# Substitutions in a nanobody against a four helix bundle protein

The target is a four helix bundle protein from Candidatus Peregrinibacteria.

Target sequence: MTQNIIQDKSYTFGLQMVHLCRNIAEKNKEYILTRQLMKSGTSIGANVQEASEAQSRKDFISKLSISLKETKETEYWLRLIRDSNLASTPIMNGHIDLCNELKYLLIASIKTAKNNNK

Starting nanobody: QVQLVESGGGSVQAGGSLRLSCAASGNIFWFFAVGWFRQAPGKEREGVAALILTDGSTYYADSVKGRFTVSLDNAKNTVYLQMNSLKPEDTALYYCAAAKWLDRSRVLRPGQYDYWGQGTQVTVSA

Predicted structure:
Amino acid sequence: MTQNIIQDKSYTFGLQMVHLCRNIAEKNKEYILTRQLMKSGTSIGANVQEASEAQSRKDFISKLSISLKETKETEYWLRLIRDSNLASTPIMNGHIDLCNELKYLLIASIKTAKNNNK
Amino acid sequence: QVQLVESGGGSVQAGGSLRLSCAASGNIFWFFAVGWFRQAPGKEREGVAALILTDGSTYYADSVKGRFTVSLDNAKNTVYLQMNSLKPEDTALYYCAAAKWLDRSRVLRPGQYDYWGQGTQVTVSA
Repeated sequence: MTQNIIQDKSYTFGLQMVHLCRNIAEKNKEYILTRQLMKSGTSIGANVQEASEAQSRKDFISKLSISLKETKETEYWLRLIRDSNLASTPIMNGHIDLCNELKYLLIASIKTAKNNNK
Repeated sequence: QVQLVESGGGSVQAGGSLRLSCAASGNIFWFFAVGWFRQAPGKEREGVAALILTDGSTYYADSVKGRFTVSLDNAKNTVYLQMNSLKPEDTALYYCAAAKWLDRSRVLRPGQYDYWGQGTQVTVSA
């Protein structure tokens, strides 16, 4: 089911952001950008989880839209960290690709939810 | 369902080199780690090398340090094991494995890995 896929992937991504952020903070003593990345990166899954408990279609769309906003913010922080040379480019590109995969899954799920509002 | 496919095995004389490849059917970055394992006849499967995909950290068994290198090619969605200065003792069936999560202190333990390839044979003659 599409919701289960998004829940699993957004949780996995959040866990990856926790480990990436801790590694960057330890190696570079950088705490400002990593705090922002950790907050936005883990919020994606948190809002997907809240959407799974939605009481209405409007609430479901609202929660997934918050996740989508967090996904776009997360991509911004990932790119900024990559372009600031705070972590290796191949590693950062891999995480950016995952972030984009989540973005498109969320876009598709929101579109489906809106179209089923006939 | 995730599939891992190893390639690059073969026969080589001692002192030679081989490069093994591990390709994943999905985006490999959904895994926390990729590891290389080997099993010689009559022996237990042992960890050889591993790559933590979240930060790029690498780990090696003492028996291969300085001779083997694990690396990543994002464009090809593939993890490599470069094996240099091969010895007859390196003869084994080599497996690629992936984990969605693992304890770094156990990164070379087979039980930490959820997905396994079919293996590729490496034979090193004297």

Every structure and change in binding described here is a computed prediction, not a measurement.

1. Q: What does p.Phe29Leu do in the nanobody's CDR1, with residues numbered sequentially along each chain? A: Predicted affinity is about unchanged. Phe29 lies against target Ile91, Gly94 and Leu98. The smaller leucine gives up Ile91 but keeps the others, along with a backbone hydrogen bond to target Gln16. Binder Asn27, Asp55 and Asn74 also shed contacts, at no apparent cost. The starting design remains the reference, the best design so far, on which each mutant is built.

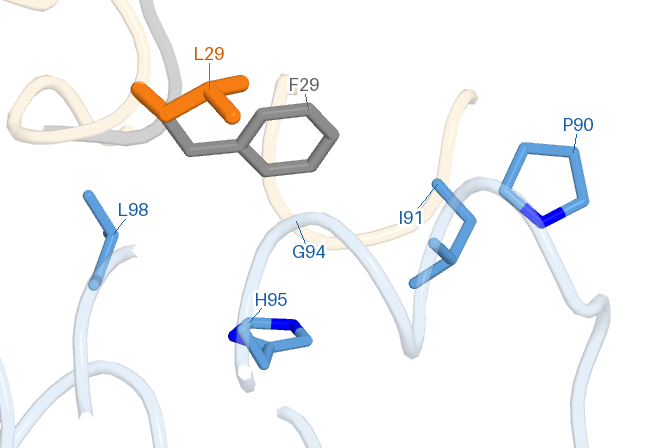
Close-up of p.Phe29Leu, with the old side chain gray, the new one orange and target residues, including Ile91, Gly94 and Leu98, blue. Dashes in these pictures mark polar contacts in a single prediction; the text goes by what most predictions agree on, which may be fewer bonds.

2. Q: How does p.Phe32Ile, also in CDR1, fare? A: The mutant is predicted to bind far more weakly. Phe32 rests against target His19, and a branched isoleucine may be a poor substitute for a flat ring beside the histidine. The mutant cannot be placed reliably on the target, however, so its contacts are unknown.

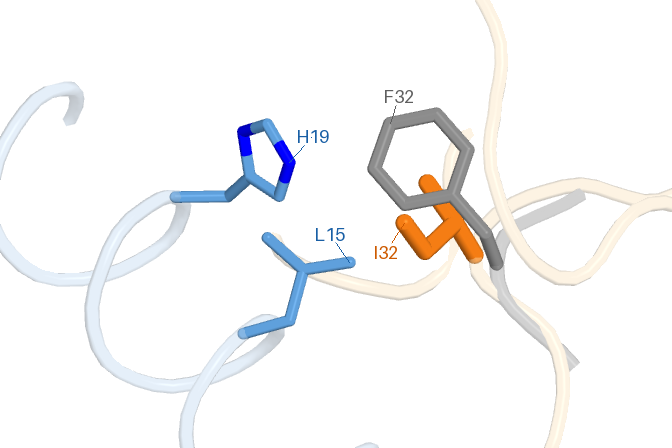
The p.Phe32Ile substitution beside target Leu15 and His19.

3. Q: What happens with p.Lys100His in CDR3? A: Predicted affinity falls. Lys100 forms a salt bridge with target Asp8, while the mutant has no dependable modelled complex. Histidine is shorter and mostly uncharged at neutral pH, so loss of the charge pairing is a plausible cause.

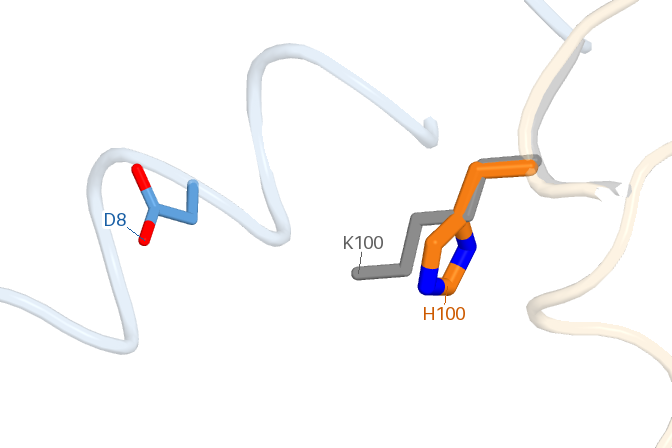
The p.Lys100His substitution with target Asp8.

4. Q: What is the effect of p.Asp55Asn in CDR2? A: It ranks far lower than the reference. Asp55 touches target Asn23 and hydrogen bonds to it. Asparagine has nearly the same shape, but replaces a charged oxygen with a hydrogen bond donor. The carboxylate may therefore matter here, although the mutant's placement is too uncertain to show what changes.

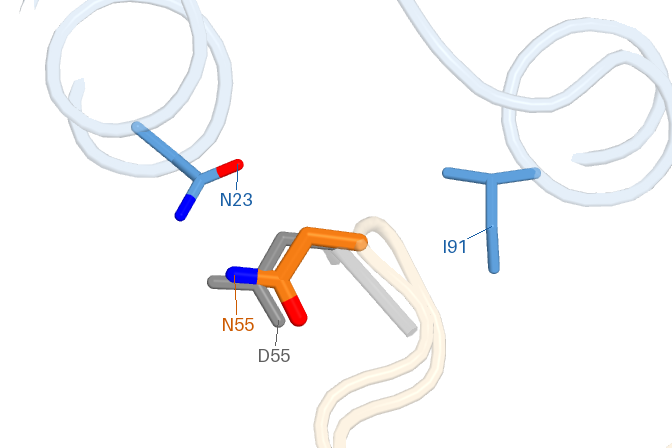
The p.Asp55Asn mutant laid onto the earlier design's pose, with target Asn23 and Ile91.

5. Q: Where does p.Trp101Asn in CDR3 lead? A: This mutant is predicted to bind more tightly and becomes the reference. Trp101 sits against target His19, whereas asparagine only grazes His19 and Leu15. Reduced contact does not explain the gain, though a small polar side chain may be easier to accommodate here than a bulky indole.

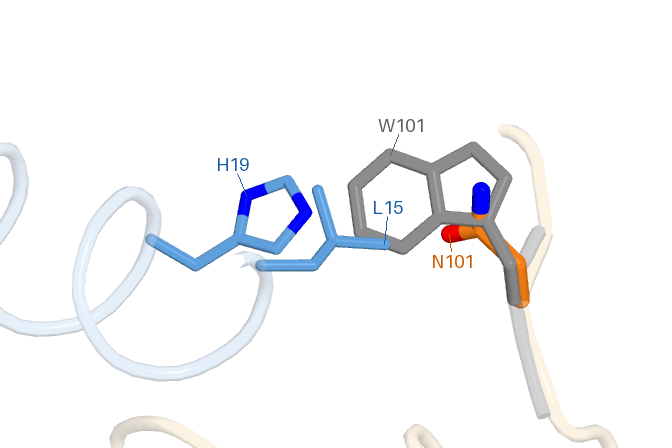
The p.Trp101Asn substitution near target Leu15 and His19.

6. Q: With Asn101 in place, what does p.Phe29Tyr do? A: Predicted affinity rises, and Tyr29 is carried forward. The ring still meets target Ile91, Gly94 and Leu98 and adds His95, while its backbone hydrogen bond to Gln16 disappears. Binder Lys100 now bonds to Gln16 through its backbone and touches target Thr12, and binder Thr54 trades target Gln16 and His95 for Leu20. The benefit may come from this wider resettling as much as from the new hydroxyl itself.

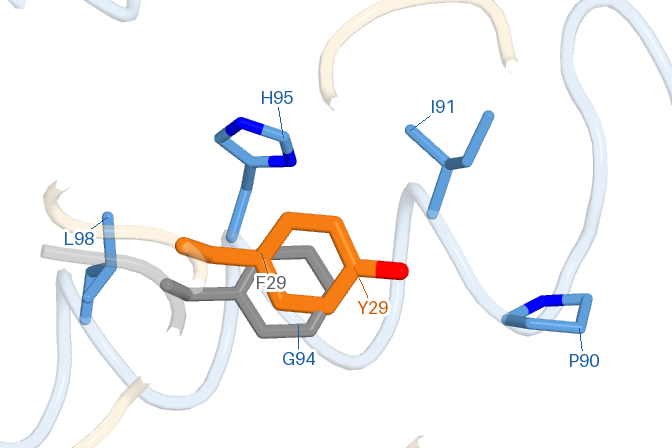
The p.Phe29Tyr substitution among target Ile91, Gly94, His95 and Leu98.

7. Q: How does p.Asn27Arg in CDR1 compare? A: It is predicted to bind far worse. In the reference, Asn27 touches target Leu98 and hydrogen bonds to Glu101. Arginine keeps Leu98 and forms salt bridges with target Asp97 and Glu101, which looks attractive. But binder Tyr29 leaves target Ile91 and His95, making hydrogen bonds to Gln16 and the Pro90 backbone instead. Disturbing that ring may cost more than exposed salt bridges return.

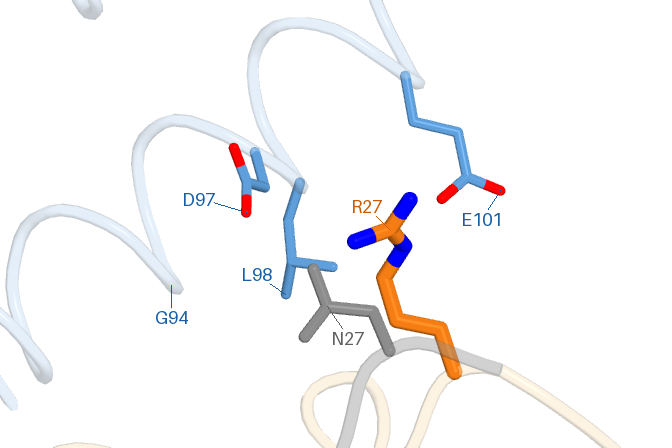
The p.Asn27Arg substitution with target Asp97, Leu98 and Glu101.

8. Q: What follows from p.Asn101Thr in CDR3? A: The mutant ranks about level, so Asn101 stays. In the current reference, Asn101 nestles against target Leu15 and hydrogen bonds to His19, and threonine does the same. Either small polar side chain seems able to fill this role.

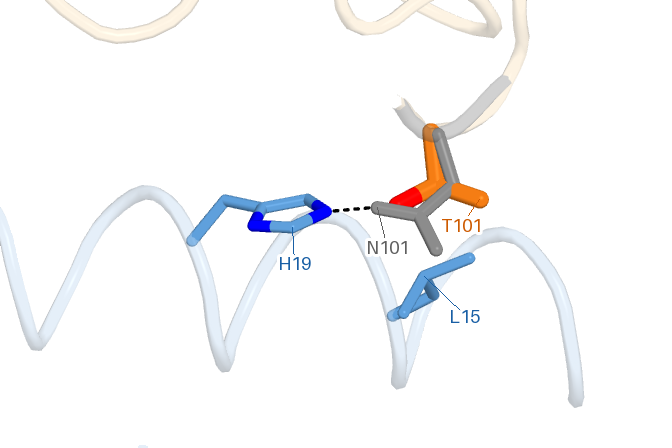
The p.Asn101Thr substitution beside target Leu15 and His19.

9. Q: What does adding a side chain to CDR2 with p.Gly56His do? A: Predicted binding holds roughly steady, and the substitution is not kept. Glycine scarcely reaches target Ile91, while histidine settles against it. An added contact need not bring a net gain.

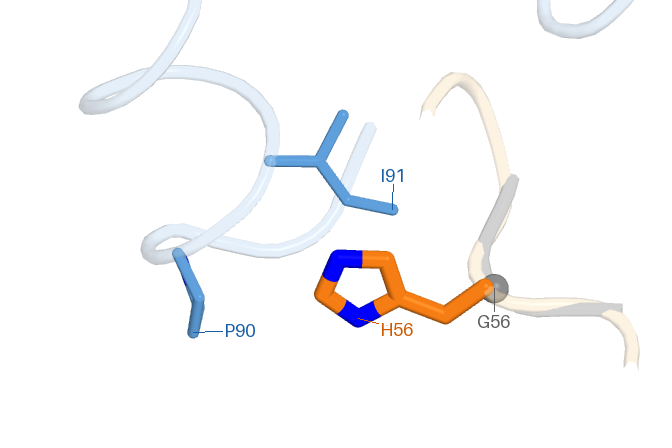
The p.Gly56His substitution near target Pro90 and Ile91.

10. Q: What about p.Asn27Ala in CDR1? A: Predicted affinity falls sharply, and no trustworthy binding arrangement emerges. A methyl group cannot reproduce the hydrogen bond from Asn27 to target Glu101 and offers less surface to Leu98. Together with the arginine mutant, this suggests that the position needs both modest size and polarity.

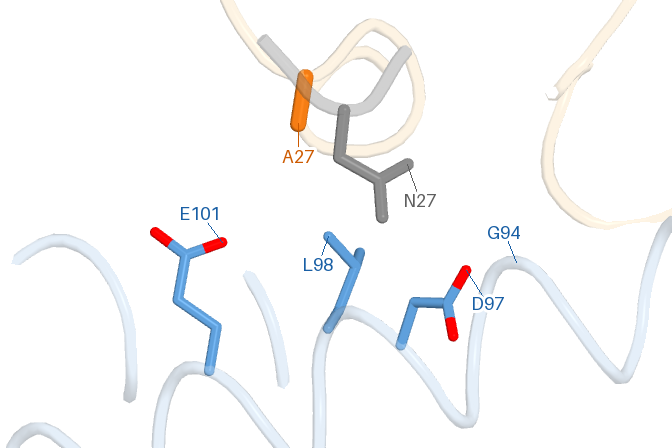
The p.Asn27Ala substitution with target Gly94, Leu98 and Glu101.

11. Q: How does p.Leu53Phe in CDR2 turn out? A: It ranks lower. Both leucine and phenylalanine only brush target Ile91 and His95. Elsewhere, a backbone hydrogen bond to target Gln16 passes from binder Lys100 to binder Phe31. The larger ring may nudge neighboring loops, but its own contacts offer no explanation.

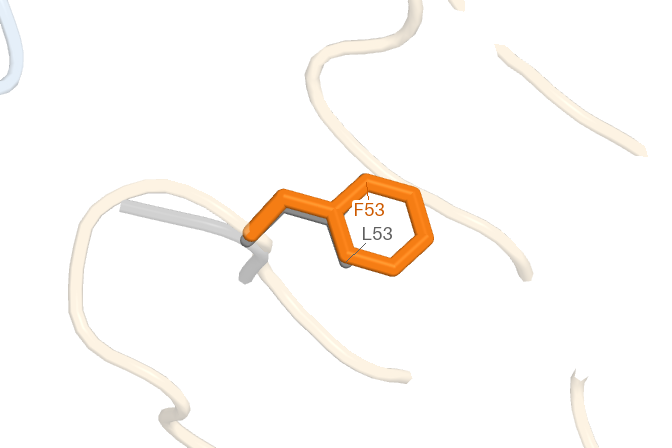
The p.Leu53Phe substitution, with no target residue close enough to draw.

12. Q: What comes of p.Trp30Phe in CDR1? A: The mutant is predicted to bind better and becomes the reference. Trp30 spans target Lys9, Thr12, Phe13, Leu98 and Glu101, hydrogen bonding to the last. Phenylalanine retains just Lys9, Thr12 and the backbone hydrogen bond to Gln16. Meanwhile, binder Asn27 gains a hydrogen bond to the backbone of target Gly94, and binder Tyr29 releases Leu98. The smaller ring may let the loop seat more comfortably despite covering less of the target.

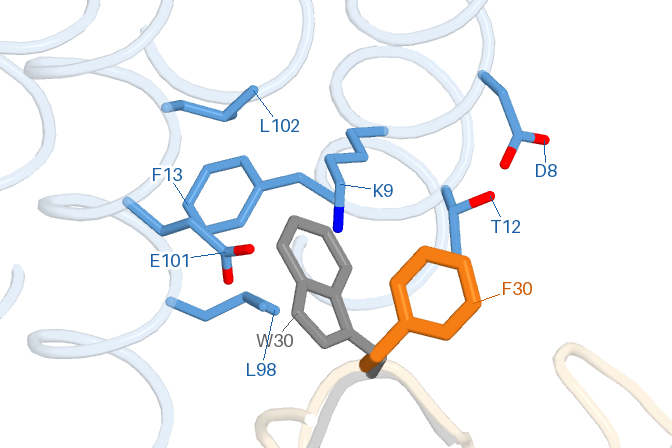
The p.Trp30Phe substitution among target Lys9, Thr12, Phe13, Leu98 and Glu101.

13. Q: At the same position, what does p.Phe30Asn do? A: It is predicted to bind more weakly. The backbone hydrogen bond to target Gln16 survives, but the packing against Lys9 and Thr12 goes. Binder Asn27 also loses target Gly94, and binder Asn101 loses target Leu15. New contacts from Asn27 and Lys100 apparently do not compensate, suggesting that position 30 still needs a nonpolar surface.

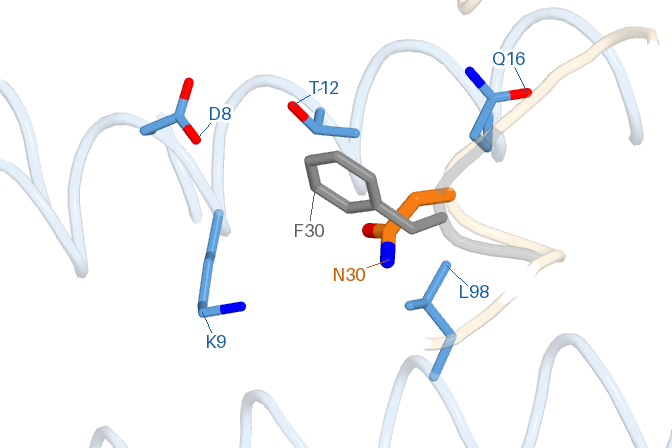
The p.Phe30Asn substitution near target Lys9, Thr12 and Gln16.

14. Q: What happens when p.Tyr29Phe restores the starting residue in CDR1? A: Predicted affinity falls, so Tyr29 remains. Both rings contact target Ile91, Gly94 and His95, and the mutant even adds packing between framework Asn74 and target Pro90. These contacts do not reveal why the hydroxyl helps, but tyrosine is favored with either tryptophan or phenylalanine at binder position 30.

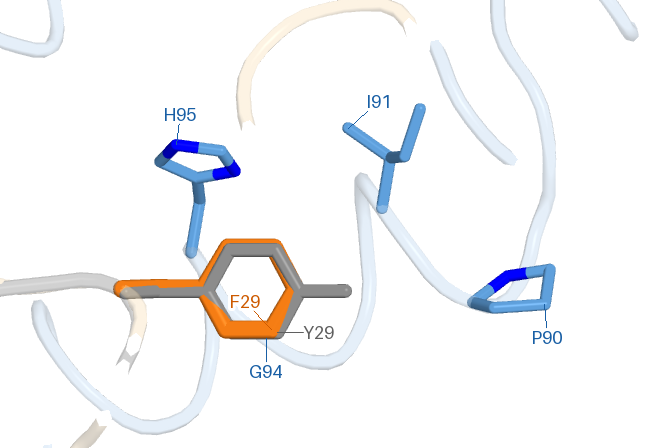
The p.Tyr29Phe substitution with target Pro90, Ile91, Gly94 and His95.

15. Q: How does p.Gln112Gly in CDR3 fare? A: It ranks about the same, leaving the reference unchanged. Neither residue makes lasting contact with the target, which fits a position that contributes little to the interface.

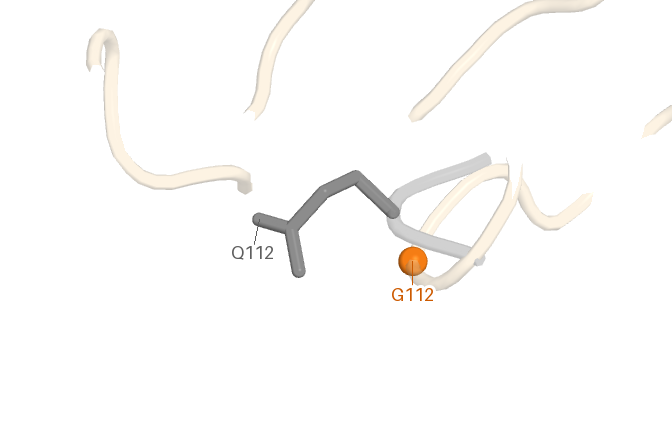
The p.Gln112Gly substitution, with no target residue near enough to show.

16. Q: What does p.Leu53Phe do now that the binder carries Phe30? A: It is again predicted to bind worse. Either side chain merely skims target Ile91 and His95. This time binder Asn27 loses its hydrogen bond to target Gly94 and leans on Glu101. A penalty in both backgrounds, with little direct contact, suggests an indirect effect on how the loops sit.

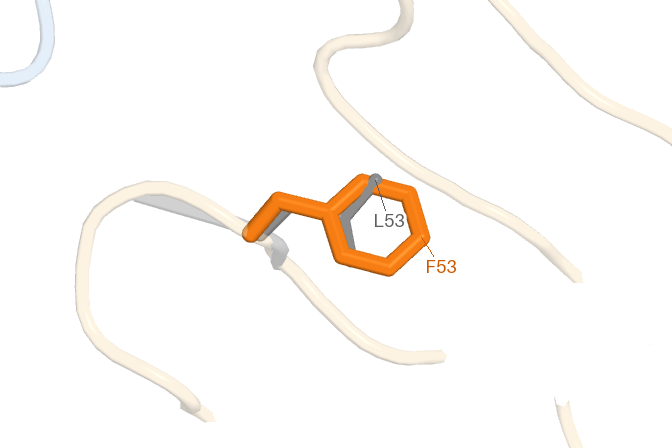
The p.Leu53Phe substitution in the Phe30 background, with no target residue close enough to draw.

The best design overall carries p.Phe29Tyr + p.Trp30Phe + p.Trp101Asn. It ranks far higher than the starting nanobody, and its interface is predicted with confidence.

Final sequence: QVQLVESGGGSVQAGGSLRLSCAASGNIYFFFAVGWFRQAPGKEREGVAALILTDGSTYYADSVKGRFTVSLDNAKNTVYLQMNSLKPEDTALYYCAAAKNLDRSRVLRPGQYDYWGQGTQVTVSA

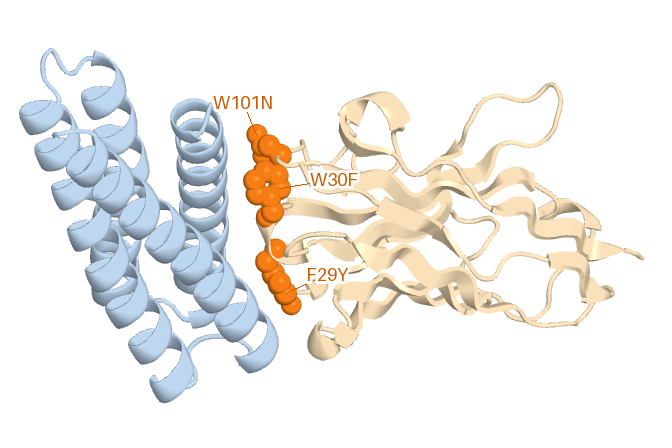
The whole final complex, with the target pale blue, the binder pale orange and side chains that differ from the start as orange spheres.

What does this target want from a binder? The predictions favor a CDR1 that lays aromatic rings on its helices: Tyr29 against target Ile91, Gly94 and His95, Phe30 against Lys9 and Thr12, and Phe32 against His19. At position 30, phenylalanine outranks both the larger tryptophan and the polar asparagine. Alongside these rings, binder Asn27 supplies a compact polar group that bonds to the target's Gly94 backbone and touches Leu98.

In the other loops, they favor acidic Asp55 beside target Asn23, positively charged Lys100 paired with target Asp8, and a small polar residue at 101, asparagine or threonine, beside target Leu15 and His19. Binder Thr54 rests on target His19 and Leu20, and framework Asn74 bonds to the backbone of target Pro90, though neither is tested by substitution.

The predictions argue against arginine or alanine at binder position 27, isoleucine at 32, phenylalanine at 53, asparagine at 55 and histidine at 100. Extra bulk or an extra salt bridge is no guarantee of better predicted binding, so judge each side chain by what happens to its neighbors as well.